A surface of β-strands rich in acidic and polar side chains poses a particular problem for a binder: water already solvates these groups well, and any that are buried need new partners. The site considered here is of this kind, with a few aromatic rings among its polar residues. It belongs to a DUF2283 domain-containing protein from Candidatus Pacearchaeota, and the binder is a 122-residue nanobody.

The target sequence is: MEKYNTNYDVEDDVLYIQNAEKEVDESVEFSKDIILDLDKKGNVIGVEIFYASEFLGLFNKDIDKKFLQNLNDGYIEYKDFRNIWFIVLVLESKDKKISQALPPLQKSEYISPLLAFT

The starting nanobody is: EVQLVESGGGVVQPGRSLRLSCAASGFTFSDKSMHWVRQAPGKGLEWIGNIRVFGTTKYNPSLKSLVTISRDDSTNTLYLQMNSLRAEDTAIYYCARSRRRGEIRIDGLDSWGKGTLVTVSS

In silico complex, binder last:
Amino acid sequence: MEKYNTNYDVEDDVLYIQNAEKEVDESVEFSKDIILDLDKKGNVIGVEIFYASEFLGLFNKDIDKKFLQNLNDGYIEYKDFRNIWFIVLVLESKDKKISQALPPLQKSEYISPLLAFT
Amino acid sequence: EVQLVESGGGVVQPGRSLRLSCAASGFTFSDKSMHWVRQAPGKGLEWIGNIRVFGTTKYNPSLKSLVTISRDDSTNTLYLQMNSLRAEDTAIYYCARSRRRGEIRIDGLDSWGKGTLVTVSS
Repeated sequence: MEKYNTNYDVEDDVLYIQNAEKEVDESVEFSKDIILDLDKKGNVIGVEIFYASEFLGLFNKDIDKKFLQNLNDGYIEYKDFRNIWFIVLVLESKDKKISQALPPLQKSEYISPLLAFT
Repeated sequence: EVQLVESGGGVVQPGRSLRLSCAASGFTFSDKSMHWVRQAPGKGLEWIGNIRVFGTTKYNPSLKSLVTISRDDSTNTLYLQMNSLRAEDTAIYYCARSRRRGEIRIDGLDSWGKGTLVTVSS
């Protein structure tokens, strides 16, 4: 299994899961609360979710701040089918393992970030 | 209280290298994306680059070959390495924190240092 980095920022409620073995080529803002990291081939290798306990908690009440603060590991399973990413977050604490699917993400709706300073 | 303190600025000759530091306190440094921004005299703010949680960097394309950003989470310190300095690199250099990793706009940077002046002069 590929190694993943997992970080939960409790202050800002941000969950970030990133493949530790692959290089990020591009980060795309799918929505104001979901950022995807892509490799050169367009594979999803990272997911950052803002307001993560609130967002994920809508789908699974067991995903709250306490659970996210105590994660030992996390990884991403995804399928690229037609014009859609199907993404599942696999989140492990000492006592629990939760597999939580995100709503399907249509590729035609993402926006590449722009450099505002240059 | 969030504090960001830049250091390492000063007068330097063209062609030399300089390393700036930013000491962070009052927040969990390892959880945040950190940025460098500069402002030359009479000019607007210019984003230099960032370093994300887990160490991935992104740079302003016009500066990419001249700069390297790094971080040491054990000492809460952000670094900017600048090489082959030119007179046009004279500026106040700021470190800044982002609440949102995906935001690369200046208005998304919520905490700023006071800056450190770099003057490139013969």

Numbering is sequential along each chain and follows no antibody scheme. All structures and effects described here come from computation, not from experiment.

The first candidate, K32N, is computed to be strongly negative for binding against the starting design. In CDR1, the binder's Lys32 forms salt bridges with target Asp9, Glu11 and Asp12. A short, neutral asparagine probably cannot satisfy this acidic cluster, and no reliable complex emerges.

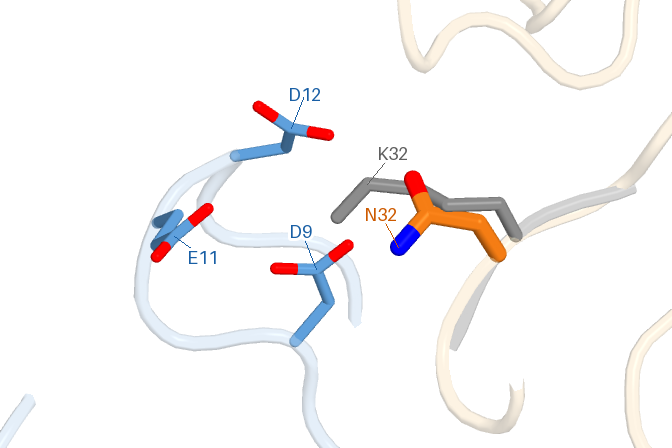
K32N beside target Asp9, Glu11 and Asp12, with the old side chain gray, the new one orange and target residues blue. These views use one predicted model apiece and draw its polar contacts as dashes; the discussion ignores those that don't recur across predictions.

The predicted binding outcome for T56D is a wash. Thr56, in CDR2, rests against target Val24, whereas aspartate only grazes Val24, Tyr16 and Gln18. Elsewhere, binder Arg99 gains contact with target Asp12.

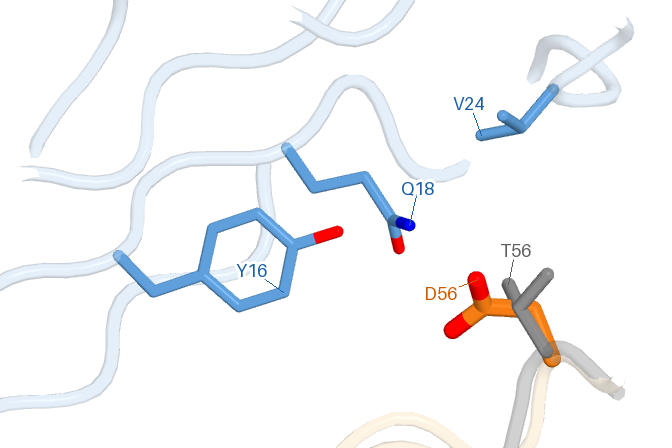
T56D with target Tyr16, Gln18 and Val24.

Under F54L, the interface is expected to become much weaker. Phe54 in CDR2 lies across target Asn5, Thr6, Asn7, Tyr16 and Gln18. Leucine keeps the hydrophobicity but lacks the flat face that seems to suit these strands, and its placement is uncertain.

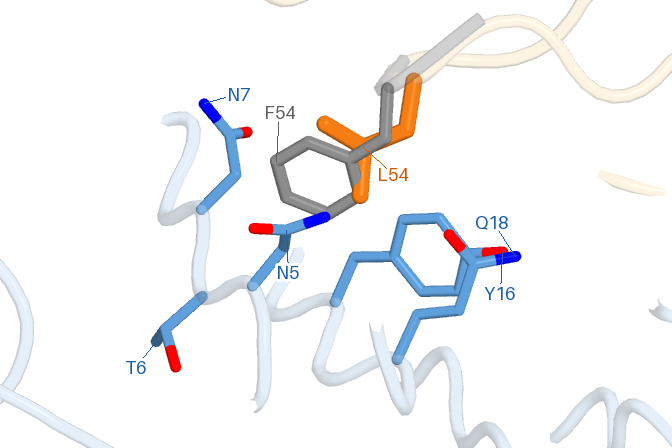
F54L with target Asn5, Asn7, Tyr16 and Gln18.

With G102S/I104T, predicted affinity matches that of the best design so far. Neither CDR3 position holds a steady target contact before or after. Binder Thr28 and the Arg101 backbone gain hydrogen bonds to target Glu11 and Glu48, respectively, while binder Val53 loses contact with target Tyr16.

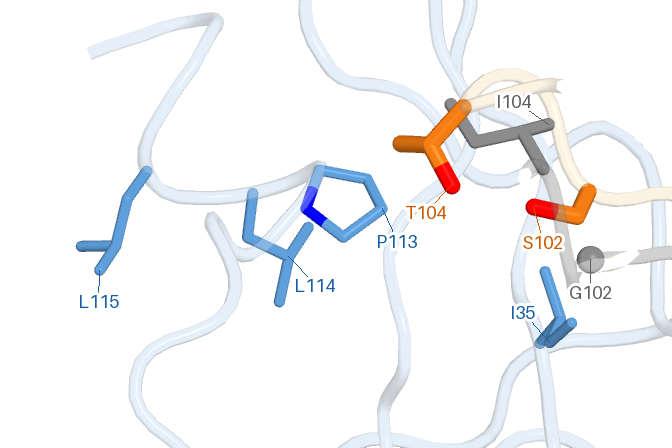
G102S/I104T with target Ile35, Pro113, Leu114 and Leu115.

R52F/L109V is computed to be strongly negative for binding. Arg52 in CDR2 hydrogen-bonds to target Tyr16 and Ser27 and pairs with Asp37, none of which phenylalanine can reproduce. Binder Leu109 has no steady contact, so position 52 is the likelier cause, but the swaps are not separated and the new complex is poorly defined.

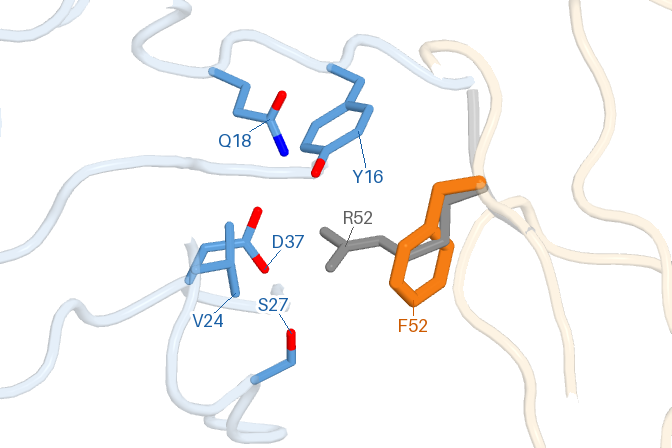
R52F, laid onto the earlier design's pose, with target Tyr16, Ser27 and Asp37.

For F54I/R99H, the predicted outcome is a large loss. The candidate gives up the broadly packed Phe54 ring along with a CDR3 arginine that only brushes target Asp12 and Phe50. The ring plausibly matters more, although there is no dependable pose to check.

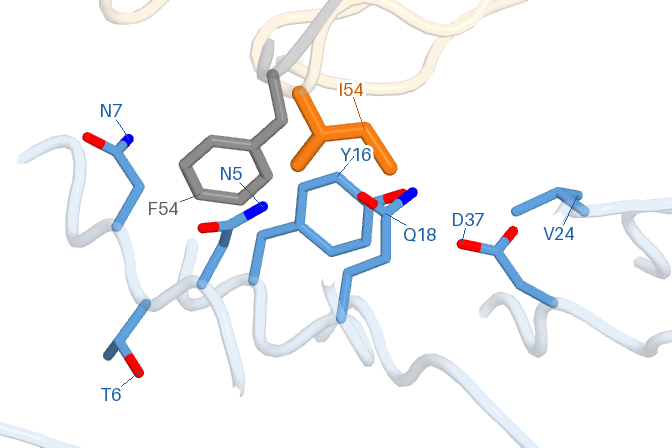
F54I, laid onto the earlier design's pose, with target Asn5, Asn7 and Tyr16.

Under D31E, the modelled interface becomes weaker. Asp31 in CDR1 hydrogen-bonds to target Asn7 and sits against Asp9 despite their like charges. An extra methylene may upset this close arrangement, though the glutamate cannot be placed with confidence.

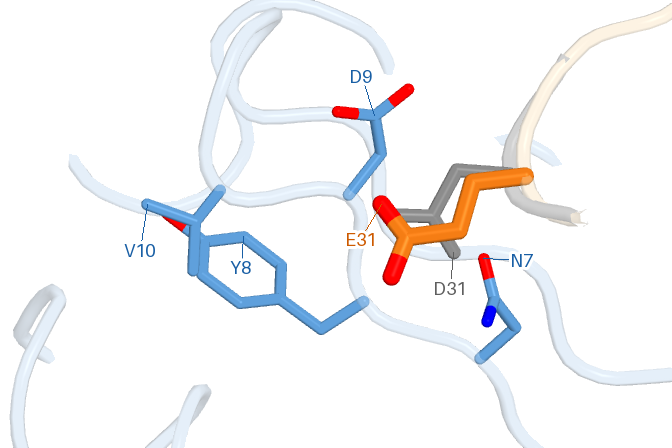
D31E with target Asn7, Tyr8, Asp9 and Val10.

With R52Y, predicted affinity falls far below that of the best design so far. Tyrosine can hydrogen-bond but cannot replace the salt bridge to target Asp37. That may be costly in this sequence context, where no convincing pose results.

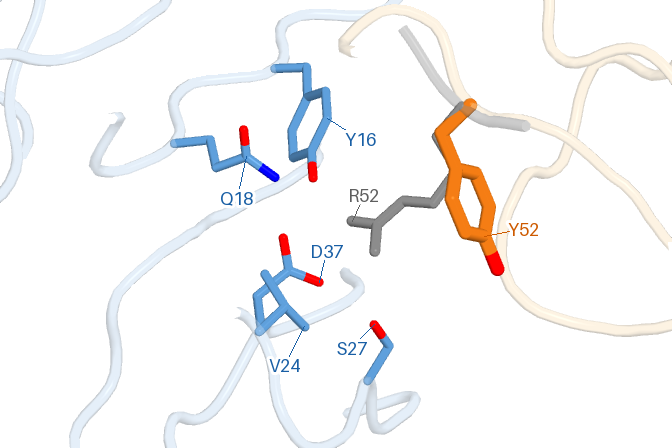
R52Y with target Tyr16, Ser27 and Asp37.

F54Y/R101E is computed to be negative for binding. It adds a hydroxyl to the packed CDR2 ring and reverses the charge of Arg101 in CDR3, which lies against target Tyr16 and pairs with Glu48. Crowding or repulsion could be responsible, and the uncertain structure does not distinguish them.

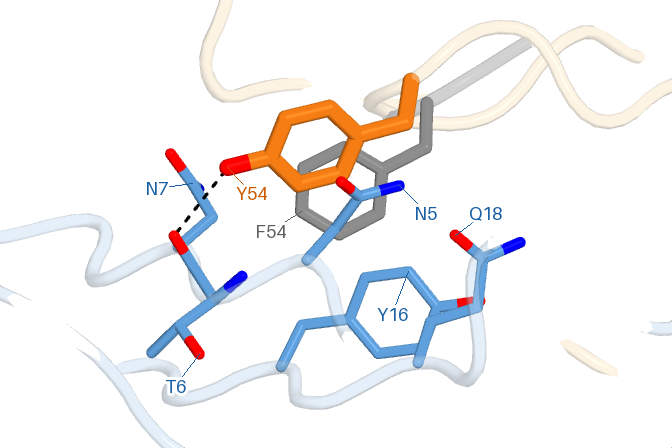
F54Y with target Asn5, Asn7, Tyr16 and Gln18.

The predicted outcome for R52N/F54P is a large loss. CDR2 surrenders both its salt bridge to target Asp37 and its aromatic cover over the strands, and proline may also distort the loop. No settled binding mode remains.

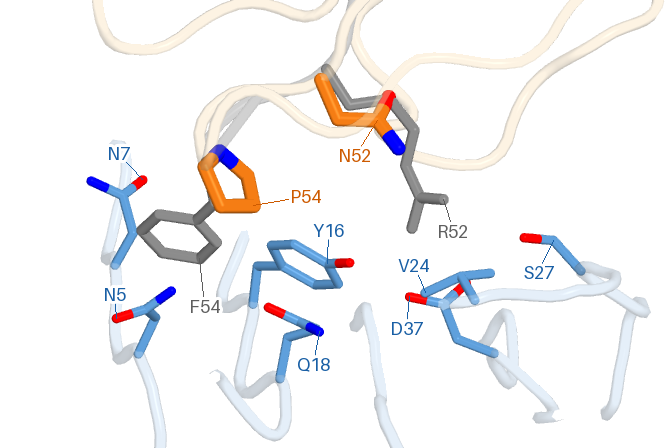
R52N/F54P with target Asn7, Tyr16, Ser27 and Asp37.

Under D31E/T56H, the interface is expected to become much weaker. The drop exceeds that of D31E alone, suggesting that a bulky histidine fits poorly where binder Thr56 meets target Val24, although the model offers no trustworthy geometry.

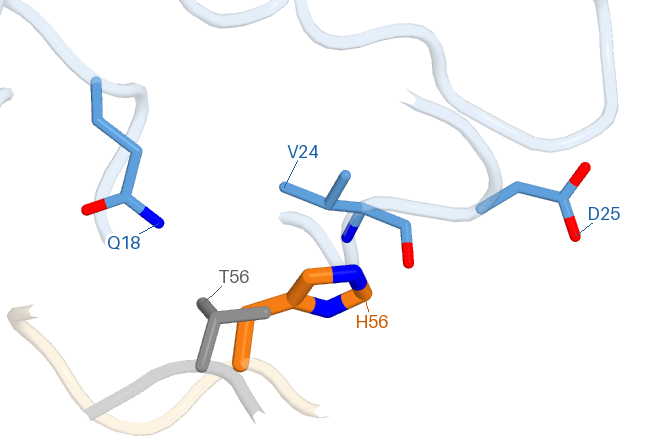
T56H with target Gln18, Val24 and Asp25.

With F54I alone, predicted affinity decreases sharply. As with leucine, an aliphatic side chain yields no reliable pose, which supports the inference that the patch around target Asn7 and Tyr16 needs a flat ring.

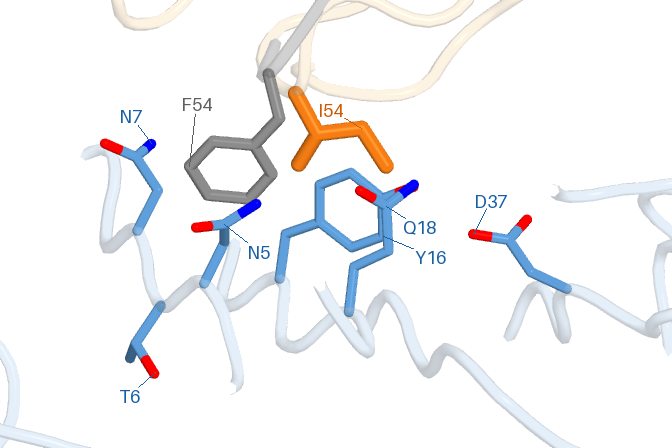
F54I, laid onto the earlier design's pose, with target Asn7, Tyr16 and Gln18.

R52Y/R100S is computed to be flat for binding against the best design so far, which is still the starting sequence. The pose shifts, and binder Tyr52 meets target Tyr16 and hydrogen-bonds to Glu48. In CDR3, Ser100 keeps the arginine's contact with target Phe50 but loses its hydrogen bond to the backbone of target Lys32. Since R52Y alone fares badly, its effect appears to depend on the surrounding loops.

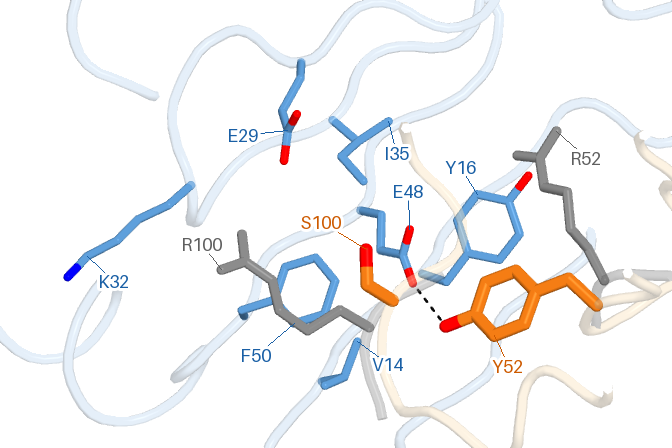
R52Y/R100S with target Tyr16, Lys32, Glu48 and Phe50.

The predicted outcome for V53I/G102S is a gain, and both swaps are carried forward. Ile53 in CDR2 covers target Asn7 and Tyr16 as valine does, with slightly more bulk. Binder Ser102 touches target Ile35, where glycine has no steady contact, and binder Thr28 gains a hydrogen bond to target Glu11. Fuller packing is a plausible cause, but neither swap is tested alone.

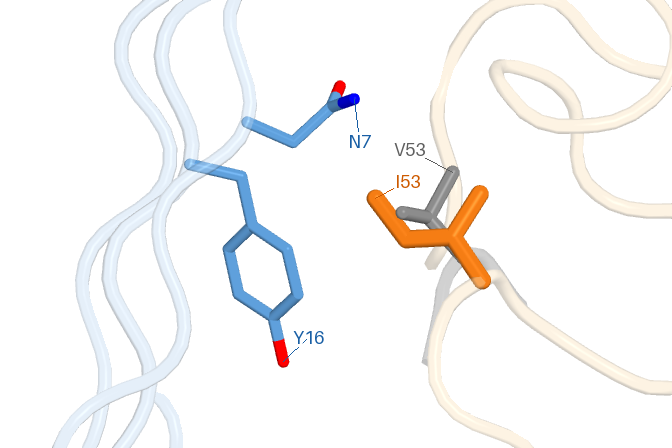
V53I with target Asn7 and Tyr16.

Under R101T, the modelled interface becomes stronger, and the swap is kept. The outgoing arginine by now pairs with both target Asp37 and Glu48. Threonine forgoes these salt bridges, retains the Tyr16 contact and the backbone hydrogen bond to Glu48, and bonds to Glu48 through its hydroxyl too. Binder Arg100 also settles against target Ile35, while binder Thr28 loses its bond. A compact polar fit may be worth more here than charge.

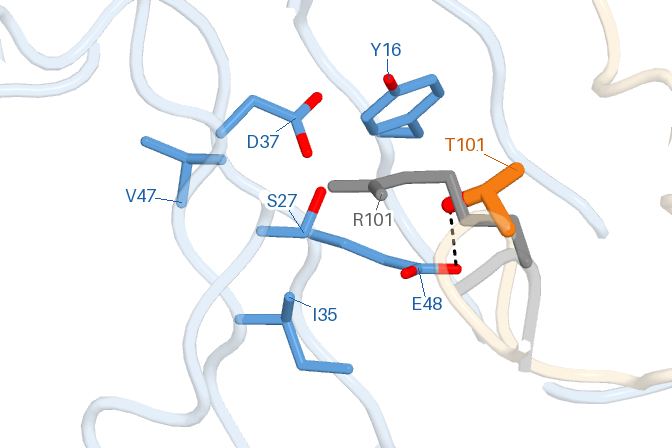
R101T with target Tyr16, Asp37 and Glu48.

With T56V/T101Y, predicted affinity is about level with the best design so far, which stays unchanged. Binder Val56 meets target Val24, where threonine by now only skims Gln18. Binder Tyr101 trades the side-chain hydrogen bond to target Glu48 for one to Asn7, and binder Thr28 regains target Glu11. Binder Arg52 and Arg100, however, lose their bonds to target Ser27 and the Lys32 backbone, so the changes may cancel.

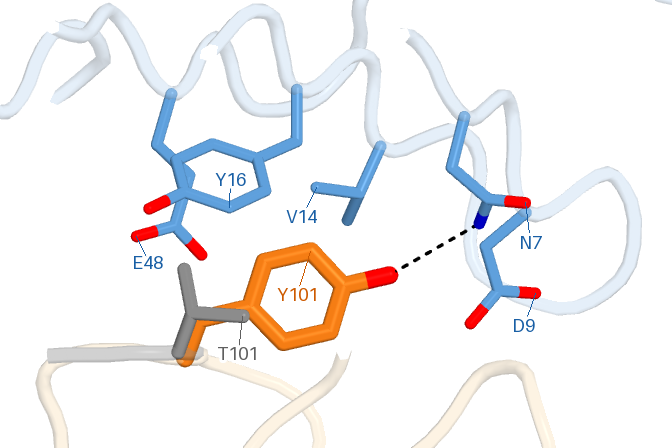
T101Y with target Asn7, Tyr16 and Glu48.

R52Y/I104T is computed to be positive for binding, and both swaps are retained. Binder Tyr52 keeps the hydrogen bond to target Ser27 while giving up the links to Tyr16 and Asp37, and position 104 still has no steady contact. Binder Lys58 now bonds to the backbone of target Val24, and binder Ser102 reaches target Ser27. The earlier swaps at 53, 101 and 102 may help accommodate tyrosine, though I104T could also contribute.

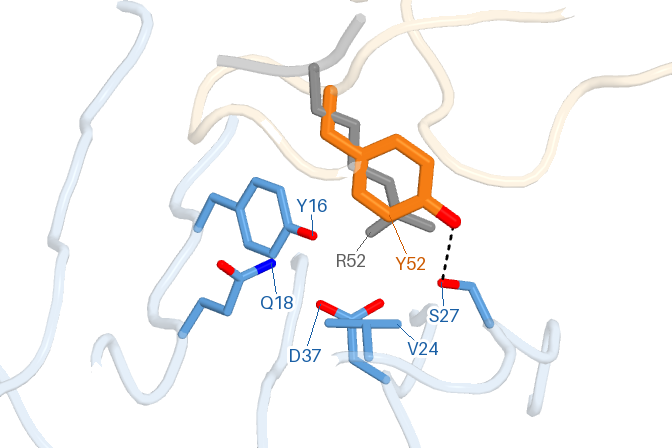
R52Y with target Tyr16, Val24, Ser27 and Asp37.

For K32T/F54Y, the predicted outcome is a large loss. Threonine removes the binder's Lys32 salt bridges to target Asp9 and Asp12, echoing K32N, while tyrosine adds a hydroxyl to the ring that covers the strands. The complex is ill defined, and either swap may contribute.

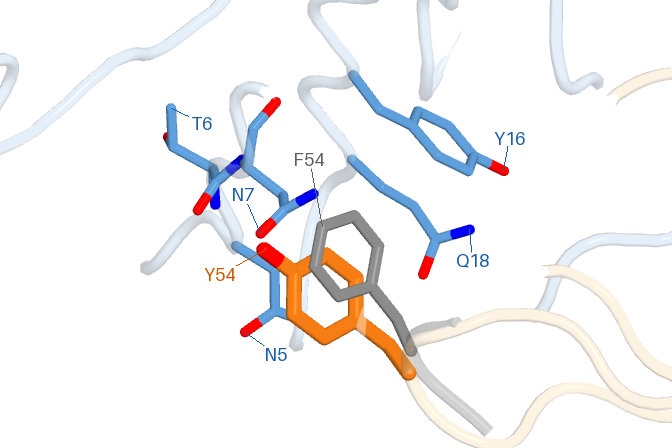
F54Y, laid onto the earlier design's pose, with target Asn5, Asn7 and Tyr16.

Under S102K, the interface is expected to become much weaker. Binder Ser102 nestles against target Ser27 and Ile35, whereas lysine reaches over to hydrogen-bond with Tyr16. Binder Tyr52 loses its bond to target Ser27, and binder Lys58 releases the backbone of target Val24 and Asp25. The long side chain seems to dislodge CDR2, which a regained salt bridge from binder Lys32 to target Glu11 does not offset.

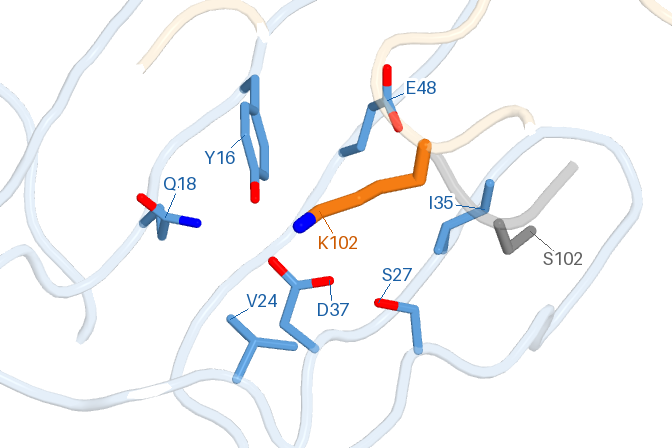
S102K with target Tyr16, Ser27 and Ile35.

The best design overall carries R52Y/V53I/R101T/G102S/I104T. Its interface is modelled with confidence, and it is predicted to bind far better than the start.

Its sequence is: EVQLVESGGGVVQPGRSLRLSCAASGFTFSDKSMHWVRQAPGKGLEWIGNIYIFGTTKYNPSLKSLVTISRDDSTNTLYLQMNSLRAEDTAIYYCARSRRTSETRIDGLDSWGKGTLVTVSS

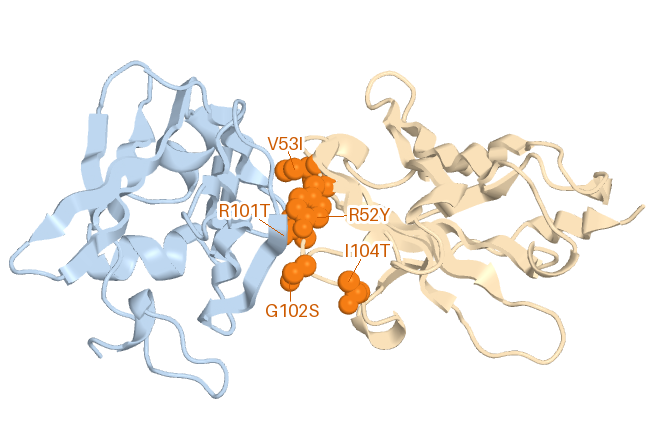
The whole final complex, with the target pale blue, the binder pale orange and side chains that differ from the start as orange spheres.

The predictions favor a binder anchored by Lys32 against target Asp9 and Asp12, and by Phe54 across the strands around target Asn7 and Tyr16. They prefer aspartate to glutamate at binder position 31. In CDR3 they favor small hydroxyl side chains, with Thr101 bonding to target Glu48 and Ser102 tucked against target Ser27 and Ile35. Beside these, binder Arg99 and Arg100 pair with target Asp12 and Glu29, although neither is varied alone. In CDR2, Ile53 supplies packing and Lys58 holds the target backbone, while position 52 suits a hydrogen-bond partner for target Ser27, with tyrosine acceptable only in some sequence contexts. The changes to avoid, by these predictions, are a neutral residue at binder position 32, an aliphatic one at 54 and a long lysine at 102, however attractive another positive charge may look against so acidic a target.